# A minibinder for a Novosphingobium 4VR domain

A tryptophan on one of the target's helices offers its broad indole ring to a binder, alongside a stretch of leucines, alanines and prolines with arginines nearby. The target is a 4-vinyl reductase (4VR) domain-containing protein from Novosphingobium, and the binder is a 64-residue minibinder. All structures and binding outcomes here are computed, not measured.

Target sequence: MSVVVGKVGPNAIIQLADVLADRIGLEERAAALRAAGLAHYLACDPERMTDEREAAALHKVVQARLPQEWDELSWEAGERTAGYLLEHRIPKPAQWLLKRLPPAWSARLLLRAISAHAWTFAGSGAFSARIERGAIVIEIAQNPIAMPSCPWHRGVFTRLFRELVSPRVLVLQERCCAQGERACIFRIGWT

Starting binder: QNKKLEKKIEKLFDKLFKLYFKMSNPEDEGDGDGEEKEEKKEEIKEEIKELMKEFKEVLKALKQ

Predicted complex (target, then binder):
């Protein structure tokens, strides 16, 4: 029996829980965390990489509890995750540079940084990416935290690439593990 | 010309992330005292300043 556990960064939990508190209320944040088996995060946020199944459970619980709102809530959690990265993880000199380069160059460099840290969000999934004319294609095979149309991932990529590459960026999910495909495939285009 | 500039900026970009990692995680550099850690941070800050000069040179070359 394997004991190897896939892990992802804590933002997939922290930011969704915060969005629940801000948009719905503290009672719903508490209820969702308890329903996901994450009562230990009620008073203290995760500080480190966590079992990817924790993030997956919370996102599934939010969809089940709030079927009309979950997509928007998850999208906002993604935008807040990108905000955290911009504030705390991506060096300000790098951001200064990316904003001054042609979009194709900025997209390549940003993808380079994302690829180097893909283990923080892909967990046990297999990350790959390619560059096309006017777009980047990101693939996460067997994505452990996939949701239908992956609003959290789309929110992260949209905010990051709009901030650092071009305000005209559009992110489309072409394929989704949660909808029967082998991989989540995101197209990030700026033309 | 632009291909050389792309390669140069990729190398500078990678170096910037490595320097930021070192500056953000001084514990990974050993158990030095506070004075040694502060000297290390200042050295890294100087390297970052030199990197910024190189970034600006690449941007100037790209405009031309």
């Amino acid at each position: 029996m394997s004991v190897v556990v896939g892990k992802v960064g804590p933002n997939a939990i922290i930011q969704l829980a915060d969005v629940l508190a801000d948009r719905i209320g503290l009672e719903e944040r508490a209820a969702a965390l308890r329903a996901a088996g994450l009562a230990h995060y009620l008073a203290c946020d995760p500080e480190r990489m966590t079992d990817e199944r924790e993030a997956a459970a919370l996102h599934k619980v939010v969809q089940a509890r709030l079927p009309q709102e979950w997509d928007e809530l998850s999208w906002e959690a993604g935008e807040r995750t990108a905000g955290y990265l911009l504030e705390h993880r991506i060096p300000k000199p790098a951001q200064w540079l990316l904003k001054r380069l042609p979009p194709a160059w900025s997209a390549r460099l940003l993808l380079r940084a994302i690829s180097a840290h893909a283990w923080t969000f892909a967990g046990s999934g297999a990350f790959s990416a390619r560059i096309e004319r006017g777009a980047i294609v990101i693939e996460i095979a067997q994505n452990p935290i996939a949701m239908p149309s992956c609003p959290w991932h789309r929110g992260v990529f949209t905010r990051l690439f709009r901030e650092l590459v071009s305000p005209r960026v559009l992110v489309l999910q072409e394929r989704c593990c949660a909808q029967g495909e082998r991989a989540c495939i995101f197209r990030i285009g700026w033309t | 010309q632009n291909k050389k500039l792309e390669k140069k900026i990729e190398k500078l970009f990678d170096k910037l992330f490595k320097l930021y990692f070192k500056m953000s995680n001084p514990e990974d550099e050993g158990d030095g005292d506070g004075e040694e850690k502060e000297e290390k941070k200042e050295e890294i800050k100087e390297e970052i300043k030199e990197l910024m000069k190189e970034f600006k040179e690449v941007l100037k070359a790209l405009k031309q």

In the starting model, the binder's first helix runs from target W105 past L109 and R112 to P91 and P93. Its second helix lies against target W96, L97 and their neighbors. Each candidate carries mutations to the parent, the best design up to that point, and is compared with it.

## 1. L5W and L62M

Binder L5, on the first helix, rests against target W105. L62, on the second, touches target P102 and W105. According to the prediction, L5W with L62M makes the binder worse at holding the target, so the parent stays.

The new W5 only grazes target W105, and M62 keeps W105 but leaves P102. Binder I9, L16 and L59 also lose contact with target L97, P91 and L101, respectively. The larger ring may fit poorly and shift the helices, though the methionine could share the blame.

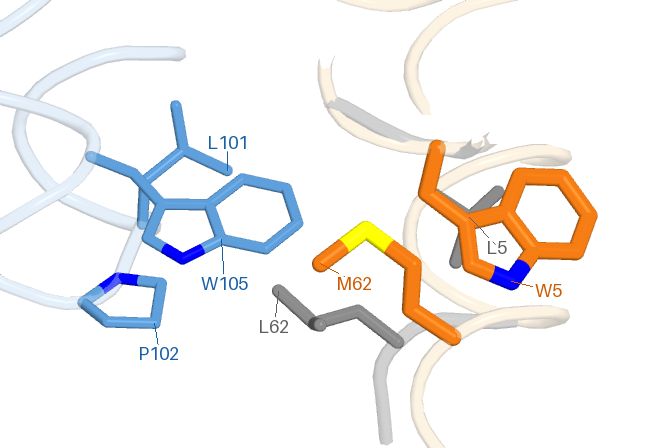
L5W and L62M near target L101, P102 and W105, with old side chains in gray, new ones in orange and target residues in blue. Dashes in these pictures mark polar contacts in a single prediction; the text goes by what most predictions agree on, which may be fewer bonds.

## 2. N2R and Y20Q

These positions lie at opposite ends of the first helix's binding face: binder N2 touches target W105, and Y20 covers target P91 and P93. Predicted binding strength for this variant is lower than for the parent, which is retained.

R2 hardly reaches target W105, and Q20 keeps only P91. Binder E6 loses its hydrogen bond to W105, and E10 comes off target L109. Aromatic rings pack well on prolines, so glutamine may be a poorer cover, but both ends have changed together.

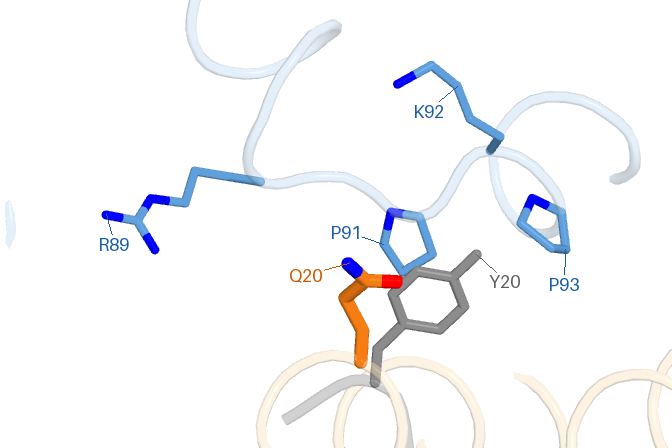
Y20Q beside target R89, P91, K92 and P93.

## 3. I9L and E42A

Binder I9 sits among target L97, L101, W105 and L109, while E42, on the second helix, has no lasting contact with the target. The pair seems to leave predicted affinity about intact and is not carried forward.

L9 keeps target L97, L101 and W105 but misses L109, and A42 stays out of the interface. The E6 hydrogen bond goes, as do the contacts of binder E10 with target L109 and binder Y20 with target P93. Leucine matches isoleucine in size and hydrophobicity, which may explain the tolerance.

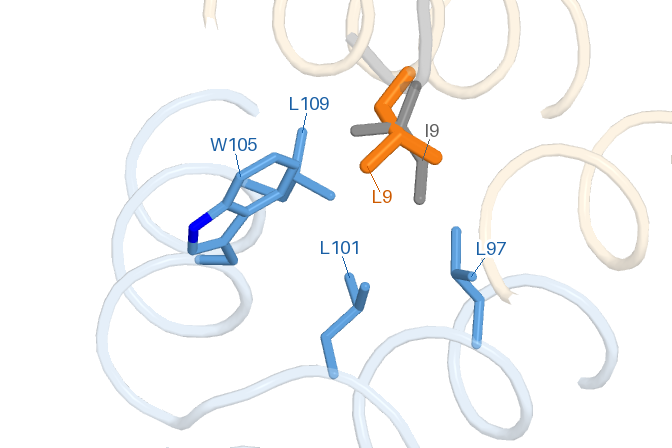
I9L among target L97, L101, W105 and L109.

## 4. L5P and D14N

Binder L5 leans on target W105, and D14 lies against target R112, forming a salt bridge. Carrying L5P and D14N, the binder is predicted to bind far worse than the parent, and both mutations are dropped.

P5 scarcely touches target W105, and N14 has no stable contact. The E6 hydrogen bond and the contact of binder I9 with target L97 also disappear. Proline lacks the backbone NH that a helix uses for hydrogen bonding, and asparagine lacks the charge that pairs with arginine. Either could account for the loss.

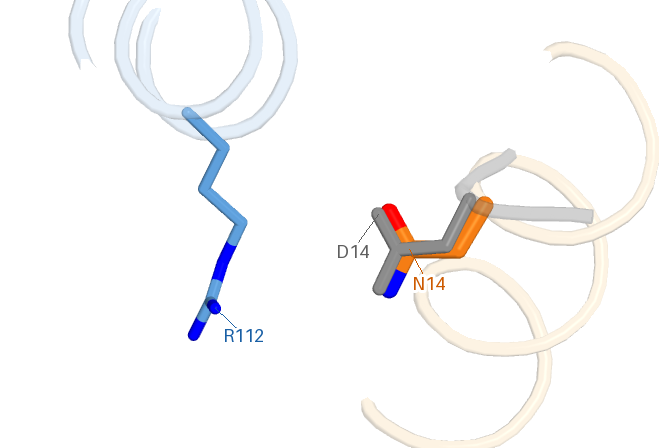
D14N next to target R112.

## 5. F55V and L62W

On the second helix, binder F55 touches target L97, and L62 touches target P102 and W105. With F55V and L62W, modelled binding holds roughly steady, so the parent is unchanged.

Both new side chains keep their predecessors' partners. Binder F17 gains target I90, while L5 comes off target W105, L16 comes off target P91 and the E6 hydrogen bond is lost. These two positions appear to allow some variation in hydrophobic size, although one change could be offsetting the other.

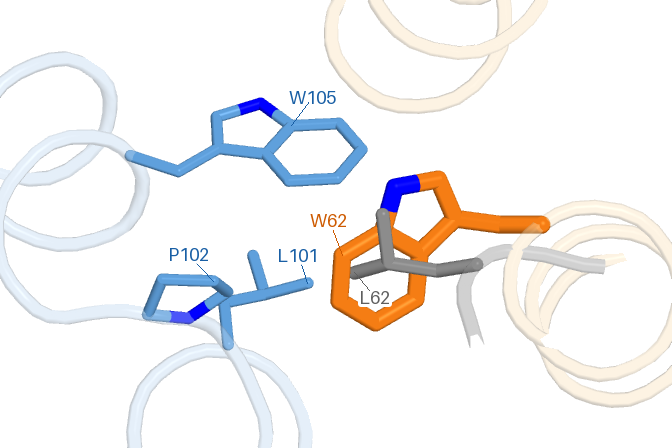
L62W beside target L101, P102 and W105.

## 6. E6W and Y20I

Binder E6 both lies against target W105 and hydrogen-bonds to it, while Y20 spans target P91 and P93. Once E6W and Y20I are made, the predicted interaction is undermined, and neither is kept.

W6 spreads over target W105, R108 and L109, but I20 touches only P91. Binder L5, I9 and E10 lose target W105, L97 and L109, respectively. The bulky indole may displace its neighbors, or isoleucine may be a poor substitute for the tyrosine ring. This pair cannot separate the two explanations.

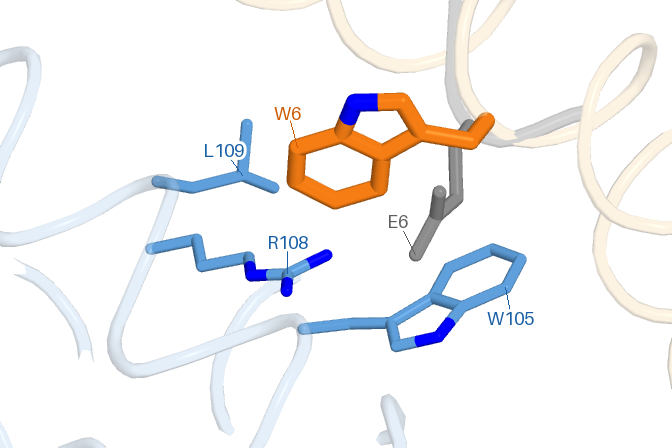
E6W against target W105, R108 and L109.

## 7. L16Q and Y20L

Binder L16 nestles against target P91, P93 and A94, with Y20 one helical turn along on the same prolines. According to the prediction, L16Q with Y20L makes the binder far worse at holding the target. The parent stands.

The model finds no reliable placement for this candidate, so its contacts cannot be read. A plausible cause is that glutamine brings a polar amide to a nonpolar patch just as the neighboring aromatic cover is removed.

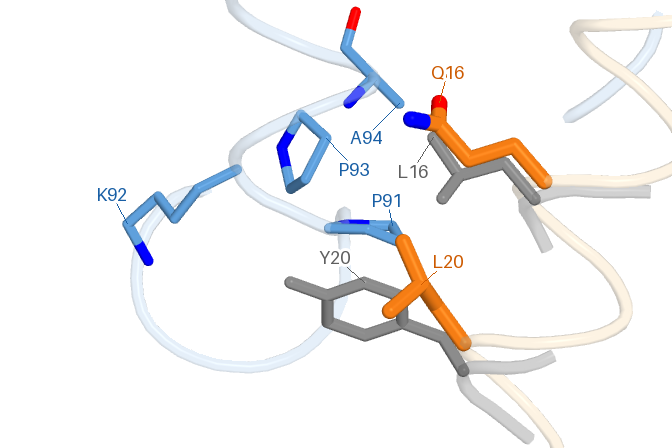
L16Q and Y20L near target P91, K92, P93 and A94.

## 8. E6F and S24N

Binder E6 has its hydrogen bond and packing contact with target W105, and S24, farther down the first helix, makes no consistent contact. Predicted binding strength for this variant is higher than for the parent. It becomes the new parent, carrying both mutations.

F6 gives up the hydrogen bond but lies across target W105, R108 and L109, with no losses elsewhere. N24 remains away from the target. The phenyl ring is the likelier contributor, though it is not tested alone. W6 reaches the same residues in candidate 6, so the difference may lie in ring size or in the accompanying Y20I.

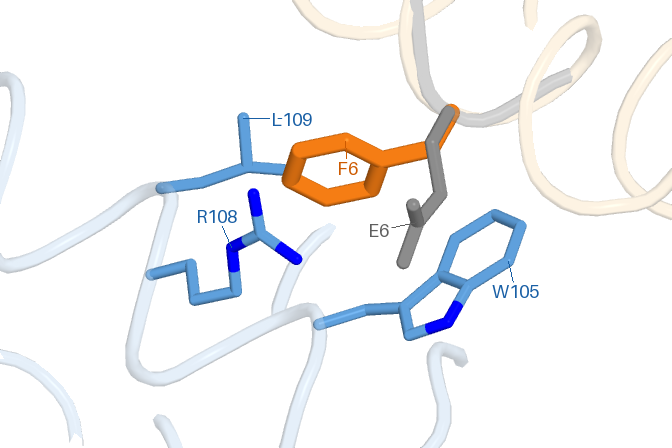
E6F against target W105, R108 and L109.

## 9. F55Y and L62V

Binder F55 rests on target L97, and L62 on target P102 and W105. These mutations seem to diminish predicted affinity and are set aside.

Y55 and V62 keep the same partners, but binder L59, between them on the helix, loses target L97 and L101. An added hydroxyl or a shorter, β-branched side chain may change how the second helix sits. Since V55 with W62 is tolerated in candidate 5, the particular combination probably matters.

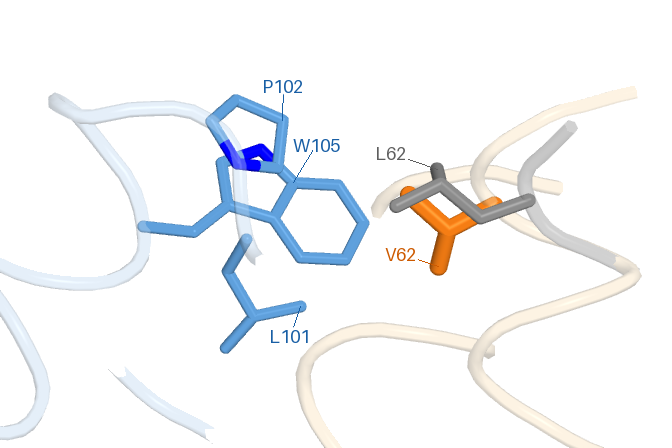
L62V beside target L101, P102 and W105.

## 10. F17M and F55M

Binder F17 bridges target P91 and A113, and F55 touches target L97. Carrying both methionines, the binder is expected to bind much like the parent, which remains in place.

M17 keeps P91 but not A113, and M55 still meets L97. Binder F13 gains target L97, while I9 loses target L109 and L16 loses target P91. Flexible, nonpolar methionine may fill enough of each ring's space to stand in for it.

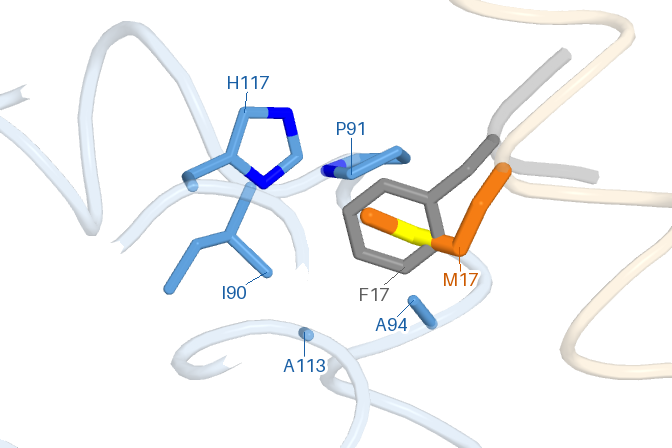
F17M near target I90, P91, A94, A113 and H117.

## 11. F13L and L16F

Binder F13 sits mid-interface against target A94, L98, L109 and A113, and L16 meets target P91, P93 and A94. With F13L and L16F, modelled binding deteriorates sharply versus the parent, and the pair is discarded.

L13 touches target L97 and L109, and F16 keeps the prolines, but neither reaches A94. Binder I9 loses target L109, F17 loses target A113, and D14 no longer packs against target R112. A larger ring at 16 may prop the helix away from the surface, leaving the smaller residue at 13 short of its partners.

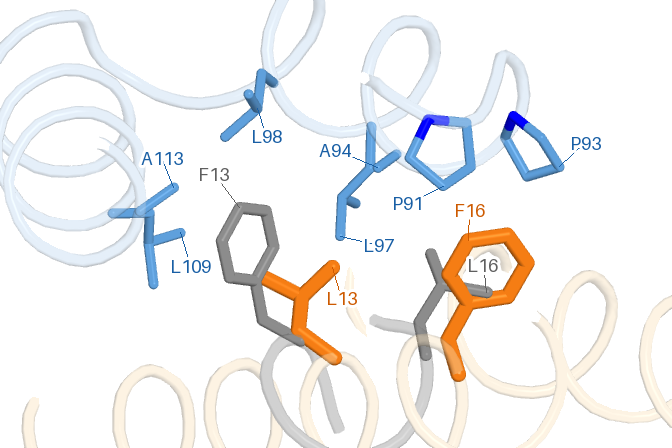
F13L and L16F with target P91, P93, A94, L97, L98, L109 and A113.

## 12. I9L and F13L

In the current parent, binder I9 touches target L101 and L109, while F13 meets target A94, L98, L109 and A113. Once both become leucine, the predicted interaction is strengthened, and this candidate takes over as parent.

L9 reaches target L97, L101, W105 and L109, and L13 meets A94, L97 and L109. Binder F55 gains target P93, while L62 leaves target P102 and D14 loses its packing against target R112. The leucines, a turn apart, may fit best together, since neither brings a gain with its earlier partner. The result also casts suspicion on L16F in candidate 11.

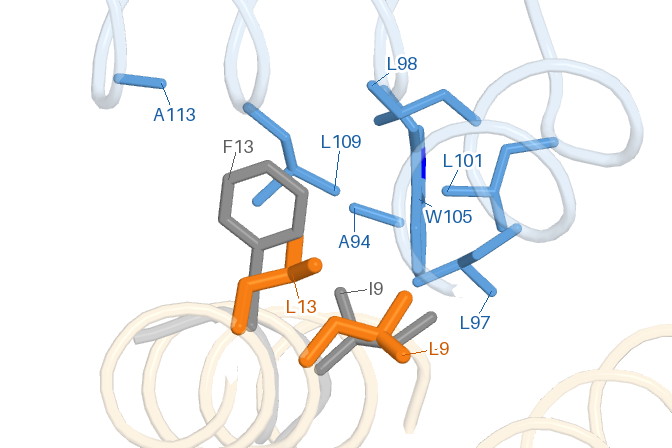
I9L and F13L among target A94, L97, L98, L101, W105, L109 and A113.

## 13. L16R and K56Y

Binder L16 occupies the patch formed by target P91, P93 and A94, and K56 lies along target W96. According to the prediction, L16R with K56Y makes the binder far worse at holding the target, so the parent is kept.

No dependable bound arrangement emerges. Arginine would put a long, charged side chain on a nonpolar patch near target K92. That reading agrees with the other substitutions at 16, although K56Y may also contribute.

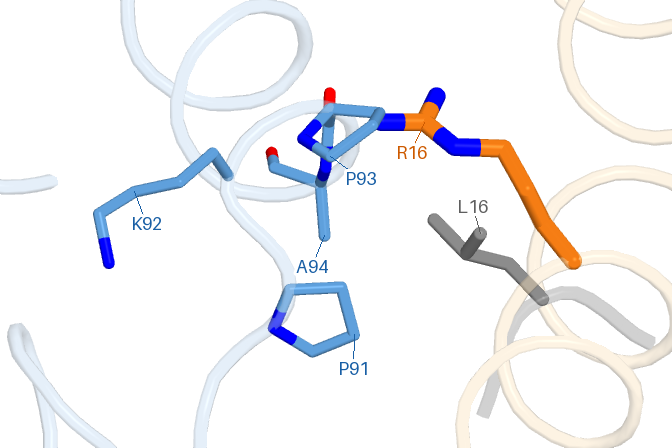
L16R laid onto the parent's pose, near target P91, K92, P93 and A94.

## 14. L13F and F17M

Binder L13 touches target A94, L97 and L109, and F17 touches target P91 and A113. Predicted binding strength for this variant is lower than for the parent, and it is not adopted.

F13 recovers target L98 and A113 but gives up L97, and M17 keeps only P91. Binder L5 comes off target W105, and F55 off target P93. Because F17M is tolerated in candidate 10, the result hints that leucine suits position 13 better when L9 is present, though the backgrounds differ.

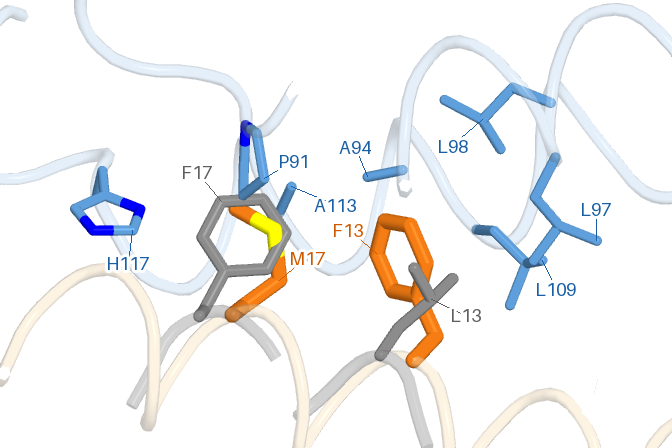
L13F and F17M with target P91, A94, L97, L98, L109, A113 and H117.

## 15. L9N and Y20I

Binder L9 is surrounded by target L97, L101, W105 and L109, while Y20 now touches only target P91. The mutations seem to diminish predicted affinity greatly, and the parent stays.

The model cannot settle on a trustworthy complex. Asparagine would place an amide among largely nonpolar side chains, a likely penalty. Y20I also appears in the weaker candidate 6 and may add to the damage.

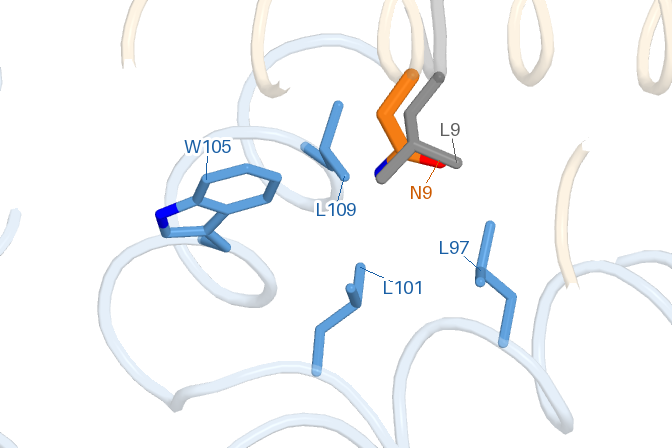
L9N among target L97, L101, W105 and L109.

## The resulting design

The best design is candidate 12, which differs from the start by E6F, I9L, F13L and S24N. It is predicted to bind better than the starting binder, and its modelled interface is confident.

Final binder: QNKKLFKKLEKLLDKLFKLYFKMNNPEDEGDGDGEEKEEKKEEIKEEIKELMKEFKEVLKALKQ

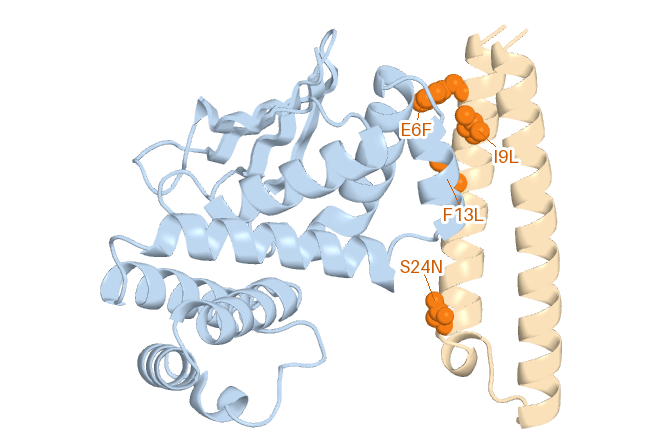
The final complex, with the target in pale blue, the binder in pale orange and side chains that differ from the start as orange spheres.

## What this target wants

The predictions favor a continuous hydrophobic stripe on the binder's first helix. Phenylalanine at 6 covers target W105, R108 and L109, with L5 also against W105. Leucines at 9 and 13 pack around target L97 and L109. L16 fits target P91, P93 and A94, with F17 and Y20 close by on P91. Acidic E10 and D14 form salt bridges with target R112.

On the second helix, binder M52, K56 and L59 lie against target W96, with L59 also reaching L97, R100 and L101. Positions 55 and 62, like 17, accept some other nonpolar side chains without a predicted gain.

The predictions disfavor polar residues at 9, polar or bulkier residues at 16, replacing L5 or Y20, and removing the charge at 14. Every mutation is tested as part of a pair, so these preferences are inferences from combinations.